A Nanobody Against the Intracellular Domain of an MgtE Magnesium Transporter

The target is a magnesium transporter MgtE intracellular domain-containing protein from the Parcubacteria group, possibly one domain of a longer chain. The binder is a nanobody, a single antibody domain that meets its target mainly through three loops, CDR1 to CDR3. Residues are numbered sequentially along each chain as shown.

Target sequence: MSKQILADLIKEKLGIADLSVEEQEKILLRLEEQILRRATLDILESLPAGEKAELEAIISASDDETIVRFLREKLGVNLDEVMTKTANEHLADLTNSD

Starting nanobody: QVQLVETGGGLVQAGGSLRLSCVASGGISDNYAMGWFRQAPGKERDFVAGIALSGGGTYYQDSVKGRFTISRDNAKNTVYLQMNSLKPEDTAVYYCKAKKSIFPLEGSNKAVWGRGTLVTVSS

Predicted starting complex, target first:
Amino acid sequence: MSKQILADLIKEKLGIADLSVEEQEKILLRLEEQILRRATLDILESLPAGEKAELEAIISASDDETIVRFLREKLGVNLDEVMTKTANEHLADLTNSD
Amino acid sequence: QVQLVETGGGLVQAGGSLRLSCVASGGISDNYAMGWFRQAPGKERDFVAGIALSGGGTYYQDSVKGRFTISRDNAKNTVYLQMNSLKPEDTAVYYCKAKKSIFPLEGSNKAVWGRGTLVTVSS
């Protein structure tokens, strides 16, 4: 998922187009980081302990292309699906808070 | 965003020790993992050691196991590489790396690299 696609989703779901460009950029930076962290942890928690340890080793040791290939080919994880699901869940949680 | 600064490099004789430091402006708690890489002249950048900050696990290249130790000090926002029993083949520029997620995104969410610190091990 490209950064622009994620940014467009955030802007649409939160309805922030009326804010200044500066305010929108601050919100986007914070939410993009939160969504990426949440998606990473969700993947790790979804894995058996042995596969989690393997993924943690690869994240520490490898470039992004190797990590993505390992996820897809060895673990069957589709990053685009996880990112879309996580973004929608995170944004829904923010709009439903008391 | 996080900026990384490595220190502690220098010239040391074989069998000696050095401790490298990587100070992370903006704090290390915002990163999923941090690690050390090295690049010898004419070679590709290679993994040396990593620390997963969420789980605390450590990982090492086989050639450095038992000689190098990665650790962290959250109060100082610093990750260390203690290098013992140094050999001439350890000569390289050592880089610190920080990563906030496993996802490749353009812009501010890419892995962050320091500028490097030179370690020279003489025989």
């Amino acid at each position: 998922m490209s950064k622009q696609i994620l940014a467009d989703l955030i802007k649409e779901k939160l309805g922030i187009a009326d804010l200044s460009v500066e305010e929108q950029e601050k919100i986007l930076l914070r939410l993009e980081e939160q969504i990426l962290r949440r998606a990473t942890l969700d993947i790790l928690e979804s894995l058996p302990a042995g596969e989690k340890a393997e993924l943690e080793a690869i994240i520490s040791a490898s470039d992004d292309e190797t990590i993505v290939r390992f996820l897809r080919e060895k673990l069957g994880v589709n990053l685009d699906e996880v990112m879309t699901k996580t973004a929608n869940e995170h944004l829904a949680d923010l709009t439903n808070s008391d | 965003q996080v900026q990384l600064v490595e220190t502690g490099g220098g010239l040391v004789q074989a069998g000696g020790s050095l401790r490298l430091s990587c100070v992370a402006s903006g704090g290390i708690s915002d990163n999923y993992a941090m690690g050390w890489f090295r690049q010898a002249p004419g070679k590709e950048r290679d993994f040396v050691a990593g620390i997963a900050l969420s789980g605390g696990g450590t990982y090492y290249q086989d050639s450095v196991k038992g000689r190098f130790t990665i650790s962290r000090d959250n109060a100082k926002n610093t990750v260390y590489l203690q290098m013992n029993s140094l050999k001439p083949e350890d000569t390289a520029v050592y880089y610190c790396k920080a990563k906030k997620s496993i996802f490749p995104l353009e812009g501010s969410n890419k892995a962050v690299w320091g500028r490097g610190t030179l370690v020279t091990v003489s025989s």

The structures and the binding outcomes below are all computational estimates drawn from predicted interfaces; nothing here has been measured.

The modelled site is a helical surface with a greasy centre and a charged rim. In the starting design, binder Ile102 and Phe103 of CDR3 filled the centre, among target residues Leu36, Ala39, Thr40, Ile59, Ile67, Leu71, Leu79 and Met83. Around them, binder Lys99 and Lys100 formed salt bridges with target Asp64 and Glu33, while binder Tyr32 and Tyr59 hydrogen-bonded to target Glu56. In each round, mutations were made on the best design so far, called the reference.

The first round combined Tyr59Lys in CDR2 with Asn109His in CDR3. Together they were predicted to be neutral for affinity, and the reference stayed as it was. Tyr59 had hydrogen-bonded to target Glu56; Lys59 rested on Ala57 and Ala61 instead. His109 kept Asn109's contact with Leu36. Binder Tyr32 lost its hydrogen bond to Glu56 while binder Ser54 gained one, an exchange that may explain the level result.

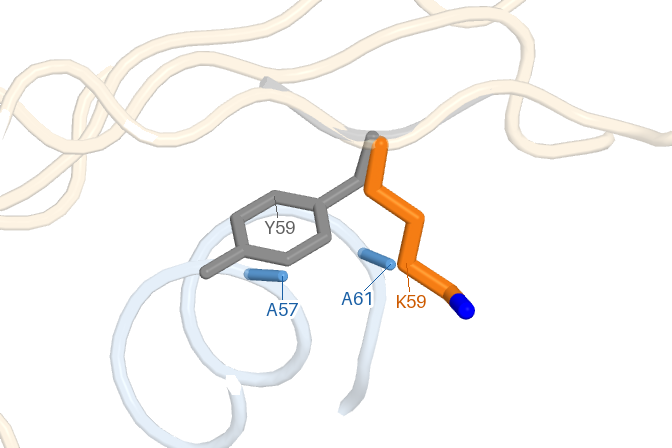
Tyr59Lys near target Ala57 and Ala61, with the old side chain gray, the new one orange and target residues blue; the old binder is laid onto the new pose. Throughout, dashed lines are the polar contacts of just the one model drawn; the description keeps to bonds found in a majority of the models.

The next round brought Ile28Asn and Tyr32Phe in CDR1 and Leu105Gly in CDR3. The triple variant was predicted to have stronger binding than the reference, and it became the new one. Phe32 kept the packing on target Thr40, Leu44 and Ile59 but gave up the hydrogen bond to Glu56. Gly105 exchanged a side-chain contact with Leu36 for a backbone hydrogen bond to Asp64, a plausible source of gain. Residue 28 had no steady contact either way, and the three effects cannot be separated.

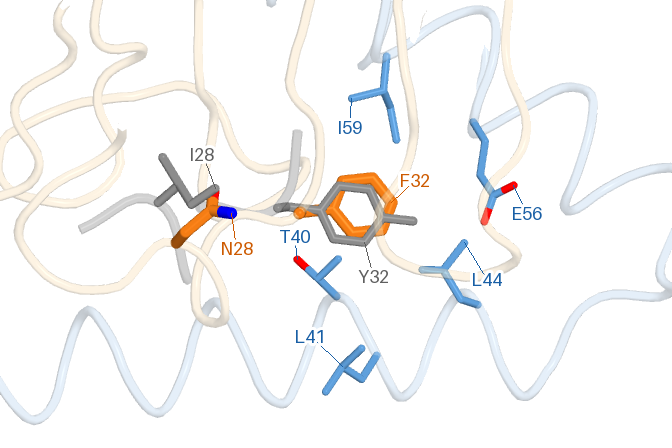
Tyr32Phe and Ile28Asn, with target Thr40, Leu41, Leu44, Glu56 and Ile59.

Gly55Ser, in CDR2, was tested alone. For this binder the mutation was predicted to help, and it was carried forward. Gly55 had scarcely met target Glu56, whereas Ser55 hydrogen-bonded to it. A small hydroxyl group beside an acid probably accounts for the gain, even though binder Ile102 lost its contact with Leu71.

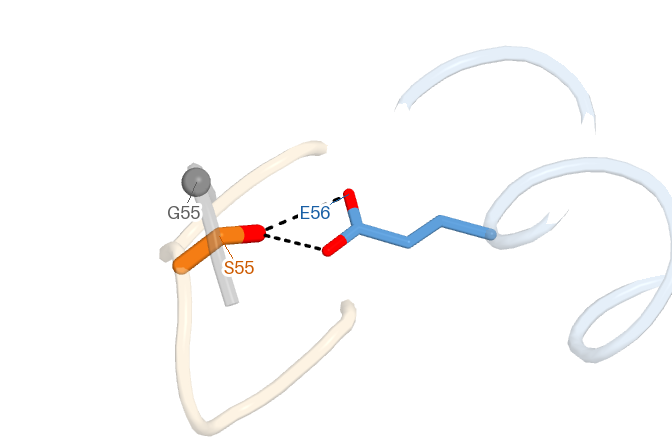
Gly55Ser beside target Glu56.

Phe32Tyr in CDR1 was then paired with Ser108Val in CDR3. In a word, the pair was predicted to be worse, and the reference was kept. Tyr32 packed on the same Thr40, Leu44 and Ile59 as Phe32, without recovering a hydrogen bond to Glu56. Val108 lay against target Glu33, which Ser108 had only grazed. An apolar side chain next to an acid may have been part of the cost, though the pair cannot be split.

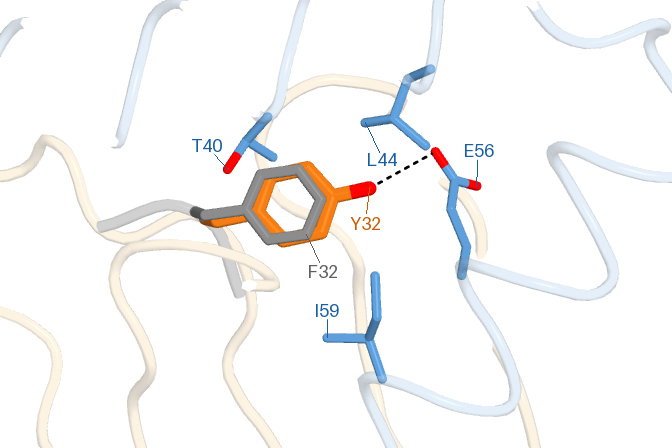
Phe32Tyr, with target Thr40, Leu44, Glu56 and Ile59.

Tyr59Glu followed as a single mutation. Its computed effect was to reduce affinity, so it was not kept. Tyr59 had packed on target Glu56 and Ala57 and hydrogen-bonded to Glu56; Glu59 made only glancing contact with Ala57 and Ser60. The lost contacts are the likely reason.

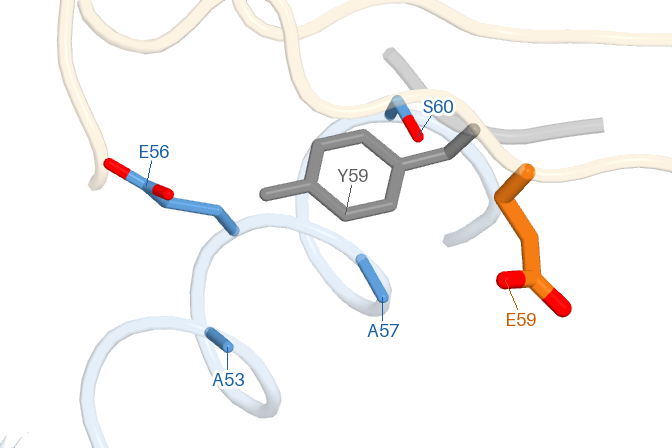
Tyr59Glu, with target Ala53, Glu56, Ala57 and Ser60.

Three mutations came next: Ala52Lys in CDR2, and Ser108Gln and Asn109Val in CDR3. Relative to the reference, they were predicted to reduce binding severely, and the reference stood. Ala52 had packed on target Glu56, while Ser108 and Asn109 had touched the helix around Leu36 only lightly. The model could not place the variant reliably, so its contacts cannot explain the loss or assign it to one mutation.

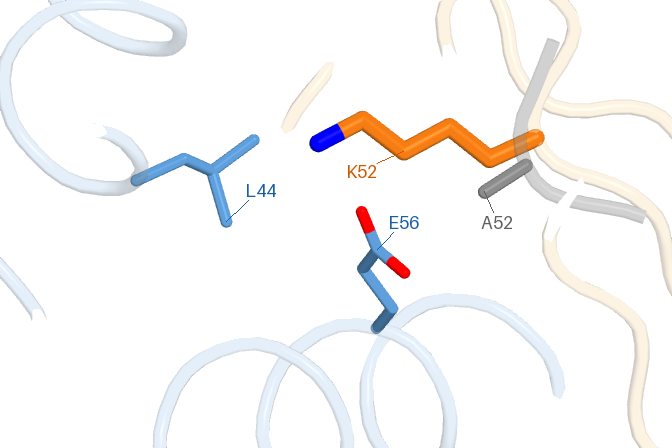
Ala52Lys near target Leu44 and Glu56, with the variant laid onto the earlier design's pose.

Tyr59Glu then returned in company with Lys100Arg and Lys110Ser, both in CDR3. The combination was predicted to bind better than the reference and replaced it. Glu59 now packed on target Ala57 and Ala61, Arg100 kept the salt bridge to Glu33, and Ser110 only grazed Lys3. Binder Phe32 shifted, gaining Arg37 and Leu41 and losing Ile59. Since Tyr59Glu alone had looked unfavourable, the gain probably depended on one or both partners, but which is unresolved.

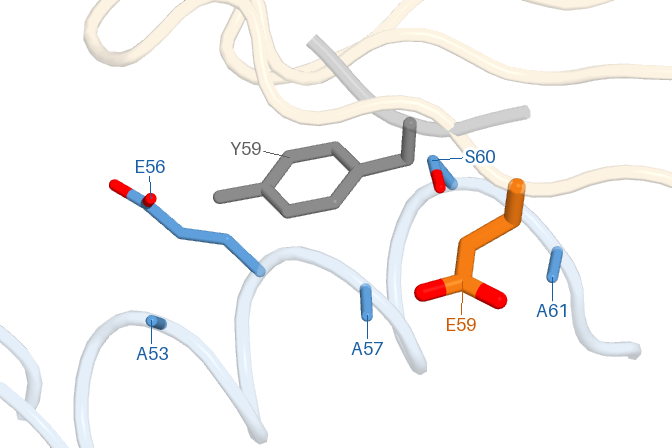
Tyr59Glu, with target Ala53, Glu56, Ala57, Ser60 and Ala61.

Phe32Leu, Glu59Ile and Ile102Tyr were introduced together, one in each CDR. The variant was predicted to have far weaker binding than the reference, and it was dropped. In the reference, Phe32 packed on target Arg37, Thr40, Leu41 and Leu44, and Ile102 sat among Thr40, Ile43, Ile59, Leu71 and Leu79. The larger, more polar tyrosine may fit that pocket poorly, but the variant had no trustworthy pose to confirm it.

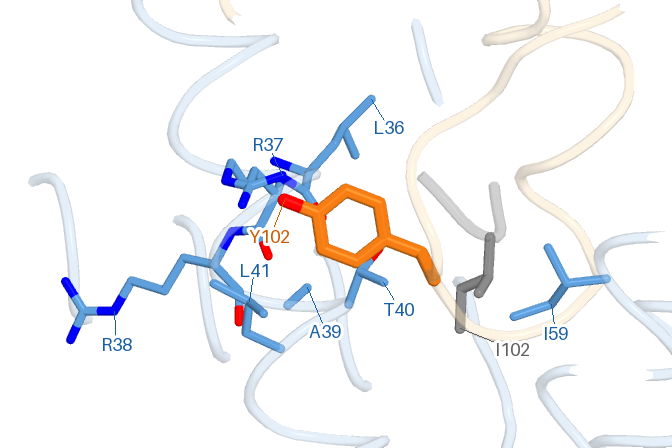
Ile102Tyr near target Leu36, Arg37, Arg38, Ala39, Thr40, Leu41 and Ile59, with the variant laid onto the earlier design's pose.

Ser55Arg in CDR2 was joined by Phe103Ile and Asn109Leu in CDR3. This set was predicted to hinder binding strongly, and the reference remained. Ile103 still packed on target Leu36, Ala39, Leu79 and Met83, and even reached Ile43. Arg55 packed on Glu56 without Ser55's hydrogen bond, and Leu109 gave up the one Asn109 had made to Glu32. Losing those polar links could outweigh the added apolar contact.

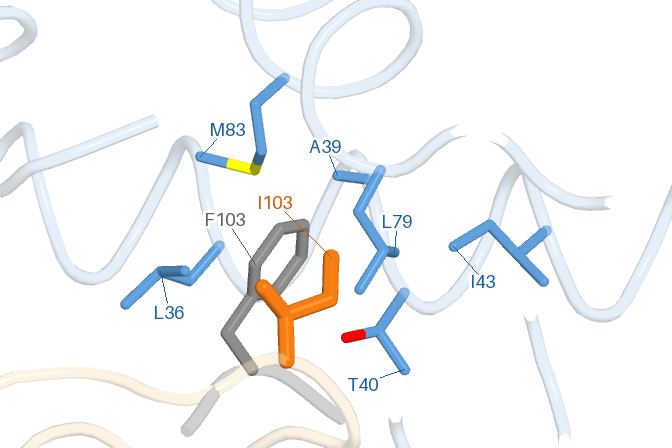
Phe103Ile, with target Leu36, Ala39, Thr40, Ile43, Leu79 and Met83.

Ile102Leu and Asn109Arg, both in CDR3, formed the next pair. They were predicted to enhance affinity for the target, and the variant became the reference. Leu102 kept its backbone hydrogen bond to target Thr40 and its packing on Thr40, Ile43 and Ile59, exchanging Leu71 and Leu79 for Leu55. Arg109 formed a salt bridge with Glu32, where Asn109 had a hydrogen bond, despite sitting near the like-charged Lys3. That added charge pairing may have helped, though the two mutations were not tested apart.

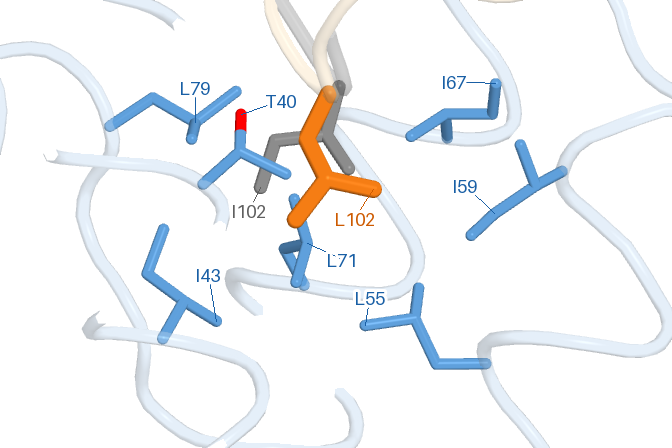
Ile102Leu, with target Thr40, Ile43, Leu55, Ile59, Ile67, Leu71 and Leu79.

Phe32Thr was combined with Arg109Trp and Ser110Arg. Summed up in a word, the prediction was worse, and by a wide margin; the reference held. Thr32 touched only target Ile59, where Phe32 had covered Arg37, Thr40, Leu41 and Leu44. Trp109 packed on Glu33, Leu36 and Arg37 but lost the salt bridge to Glu32, and Arg110 lay against Lys3 and Leu36. Binder Arg100 also lost its salt bridge to Glu33, so weaker charge pairing is a likely factor.

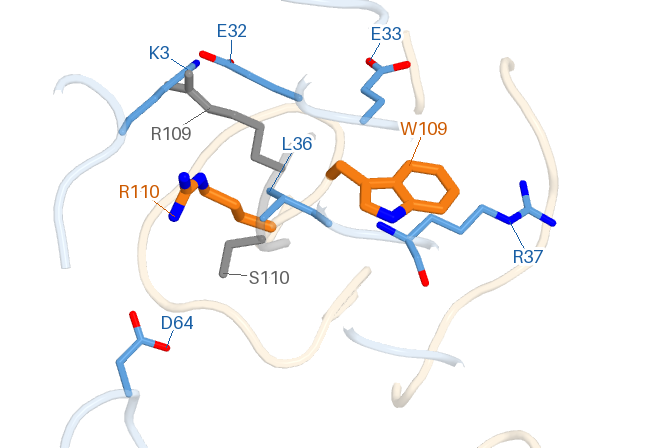
Arg109Trp and Ser110Arg, with target Lys3, Glu32, Glu33, Leu36, Arg37 and Asp64.

Ser55Lys, Lys97Asn and Ser101Tyr were made together. Their expected effect on binding was a large reduction, and none was kept. Ser55 had hydrogen-bonded to target Glu56; Lys55 instead came close to target Lys52, a like charge. Tyr101 added Arg37 to Ser101's contact with Leu36, while Asn97 still only brushed Ser60. Binder Lys99 lost its salt bridge to Asp64, so poorer charge matching may lie behind the result.

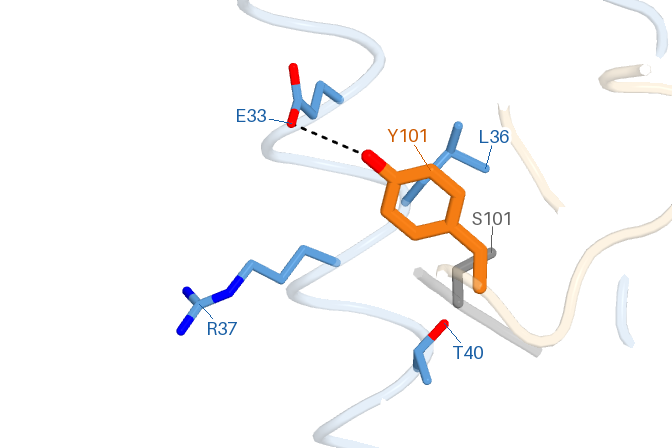
Ser101Tyr, with target Glu33, Leu36, Arg37 and Thr40.

Phe32Tyr came back, this time with Ser54Arg in CDR2. The double variant was predicted to have much weaker binding than the reference, which was retained. Tyr32 kept target Thr40, Leu41 and Leu44 but lost Arg37. Ser54 had hydrogen-bonded to Glu56, and Arg54 merely skimmed Leu41. The missing hydrogen bond is a reasonable suspect.

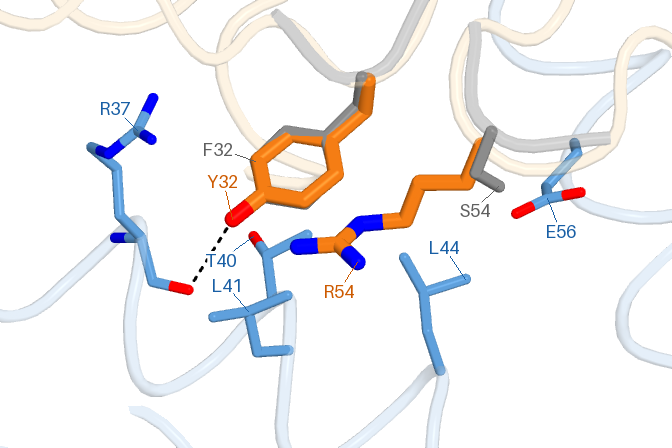
Phe32Tyr and Ser54Arg, with target Arg37, Thr40, Leu41, Leu44 and Glu56.

Asn28Ile, Phe32Tyr and Glu59Tyr together restored three residues of the starting design. For this binder they were predicted to be strongly harmful, and the reference was unchanged. Tyr59 regained its hydrogen bond to target Glu56, but Tyr32 no longer reached Arg37 or Leu41. Elsewhere, the backbone hydrogen bond from binder Gly105 to Asp64 disappeared. That loss may have contributed, but the contacts do not clearly explain so large a drop.

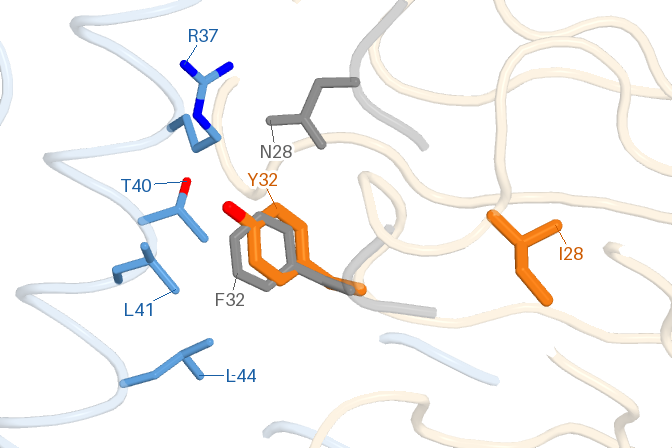
Phe32Tyr and Asn28Ile, with target Arg37, Thr40, Leu41 and Leu44.

Phe32Trp, Gly50Asn in CDR2 and Pro104Lys in CDR3 were tried as a set. They were predicted to reduce affinity sharply, and the reference stayed in place. Trp32 kept target Thr40, Leu41 and Leu44 but not Arg37, and Asn50 gained a hydrogen bond to Ser60. Lys104 lost Pro104's packing on Met1, Asp64 and Val68, retaining only a backbone hydrogen bond to Asp64. Binder Arg100 lost its salt bridge to Glu33, which may have added to the cost.

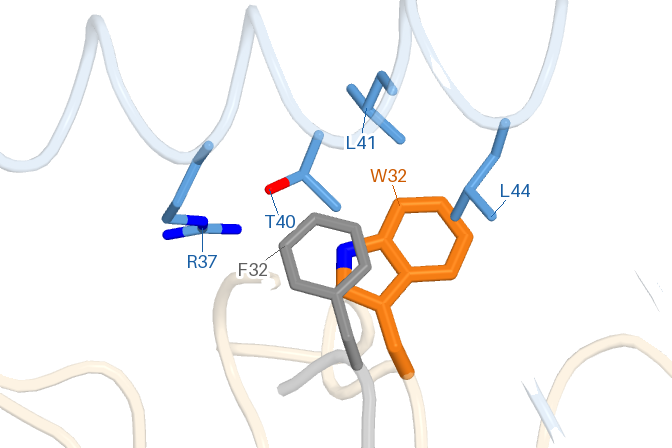
Phe32Trp, with target Arg37, Thr40, Leu41 and Leu44.

Asp30Gly in CDR1, Ser54Asp in CDR2 and Phe103Pro in CDR3 made up another set. Relative to the reference, the prediction was much poorer binding, and the set was discarded. Asp30 had formed a salt bridge with target Arg37, Ser54 a hydrogen bond to Glu56, and Phe103 had packed on Met1, Leu36, Ala39, Leu79 and Met83. Losing that aromatic bulk may matter, but without a dependable pose the cause stays open.

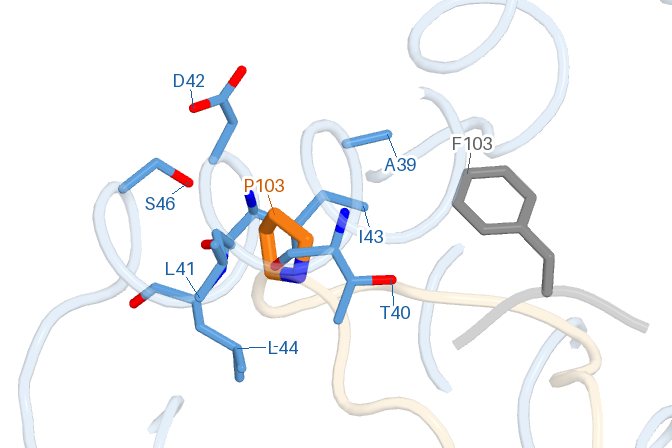
Phe103Pro near target Ala39, Thr40, Leu41, Asp42, Ile43, Leu44 and Ser46, with the variant laid onto the earlier design's pose.

The best design overall was the one carrying Ile102Leu and Asn109Arg on top of the earlier accepted mutations. It was predicted to bind far better than the starting nanobody.

Final nanobody: QVQLVETGGGLVQAGGSLRLSCVASGGNSDNFAMGWFRQAPGKERDFVAGIALSSGGTEYQDSVKGRFTISRDNAKNTVYLQMNSLKPEDTAVYYCKAKRSLFPGEGSRSAVWGRGTLVTVSS

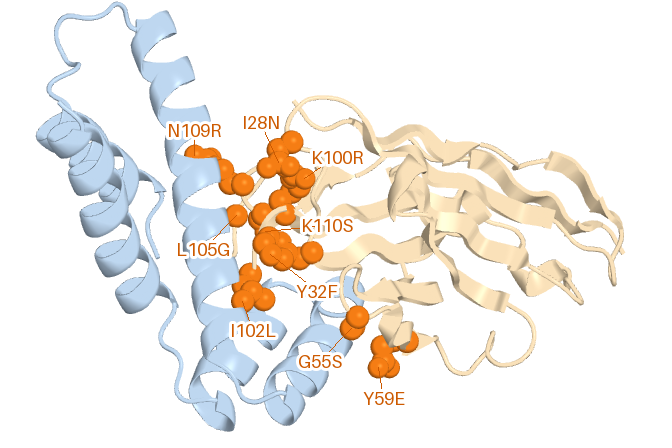
The whole final complex, with the target pale blue, the binder pale orange and the side chains that differ from the start shown as orange spheres.

What the predictions favor is a binder with a greasy core and a matched polar rim. At the core, position 103 carries phenylalanine against target Leu36, Ala39, Leu79 and Met83, and position 102 a mid-sized aliphatic residue near Thr40 and Ile59. Isoleucine and proline at 103, and tyrosine at 102, appeared only in poor combinations. Phenylalanine is also the favored choice at 32: tyrosine, leucine, threonine and tryptophan all featured in weaker sets, though never alone.

On the rim, basic residues at 99, 100 and 109 suit target Asp64, Glu33 and Glu32, and Asp30 suits Arg37. Small serines at 54 and 55 suit Glu56; only Gly55Ser was isolated, while charged replacements at either position came in losing groups. Position 59 depends on context, since glutamate looked unfavourable alone yet belongs to the best design. The patterns to avoid are lost charge pairs, bulky or charged residues in place of the small serines, and disruption of the aromatic anchors. Added contacts alone did not guarantee a better prediction.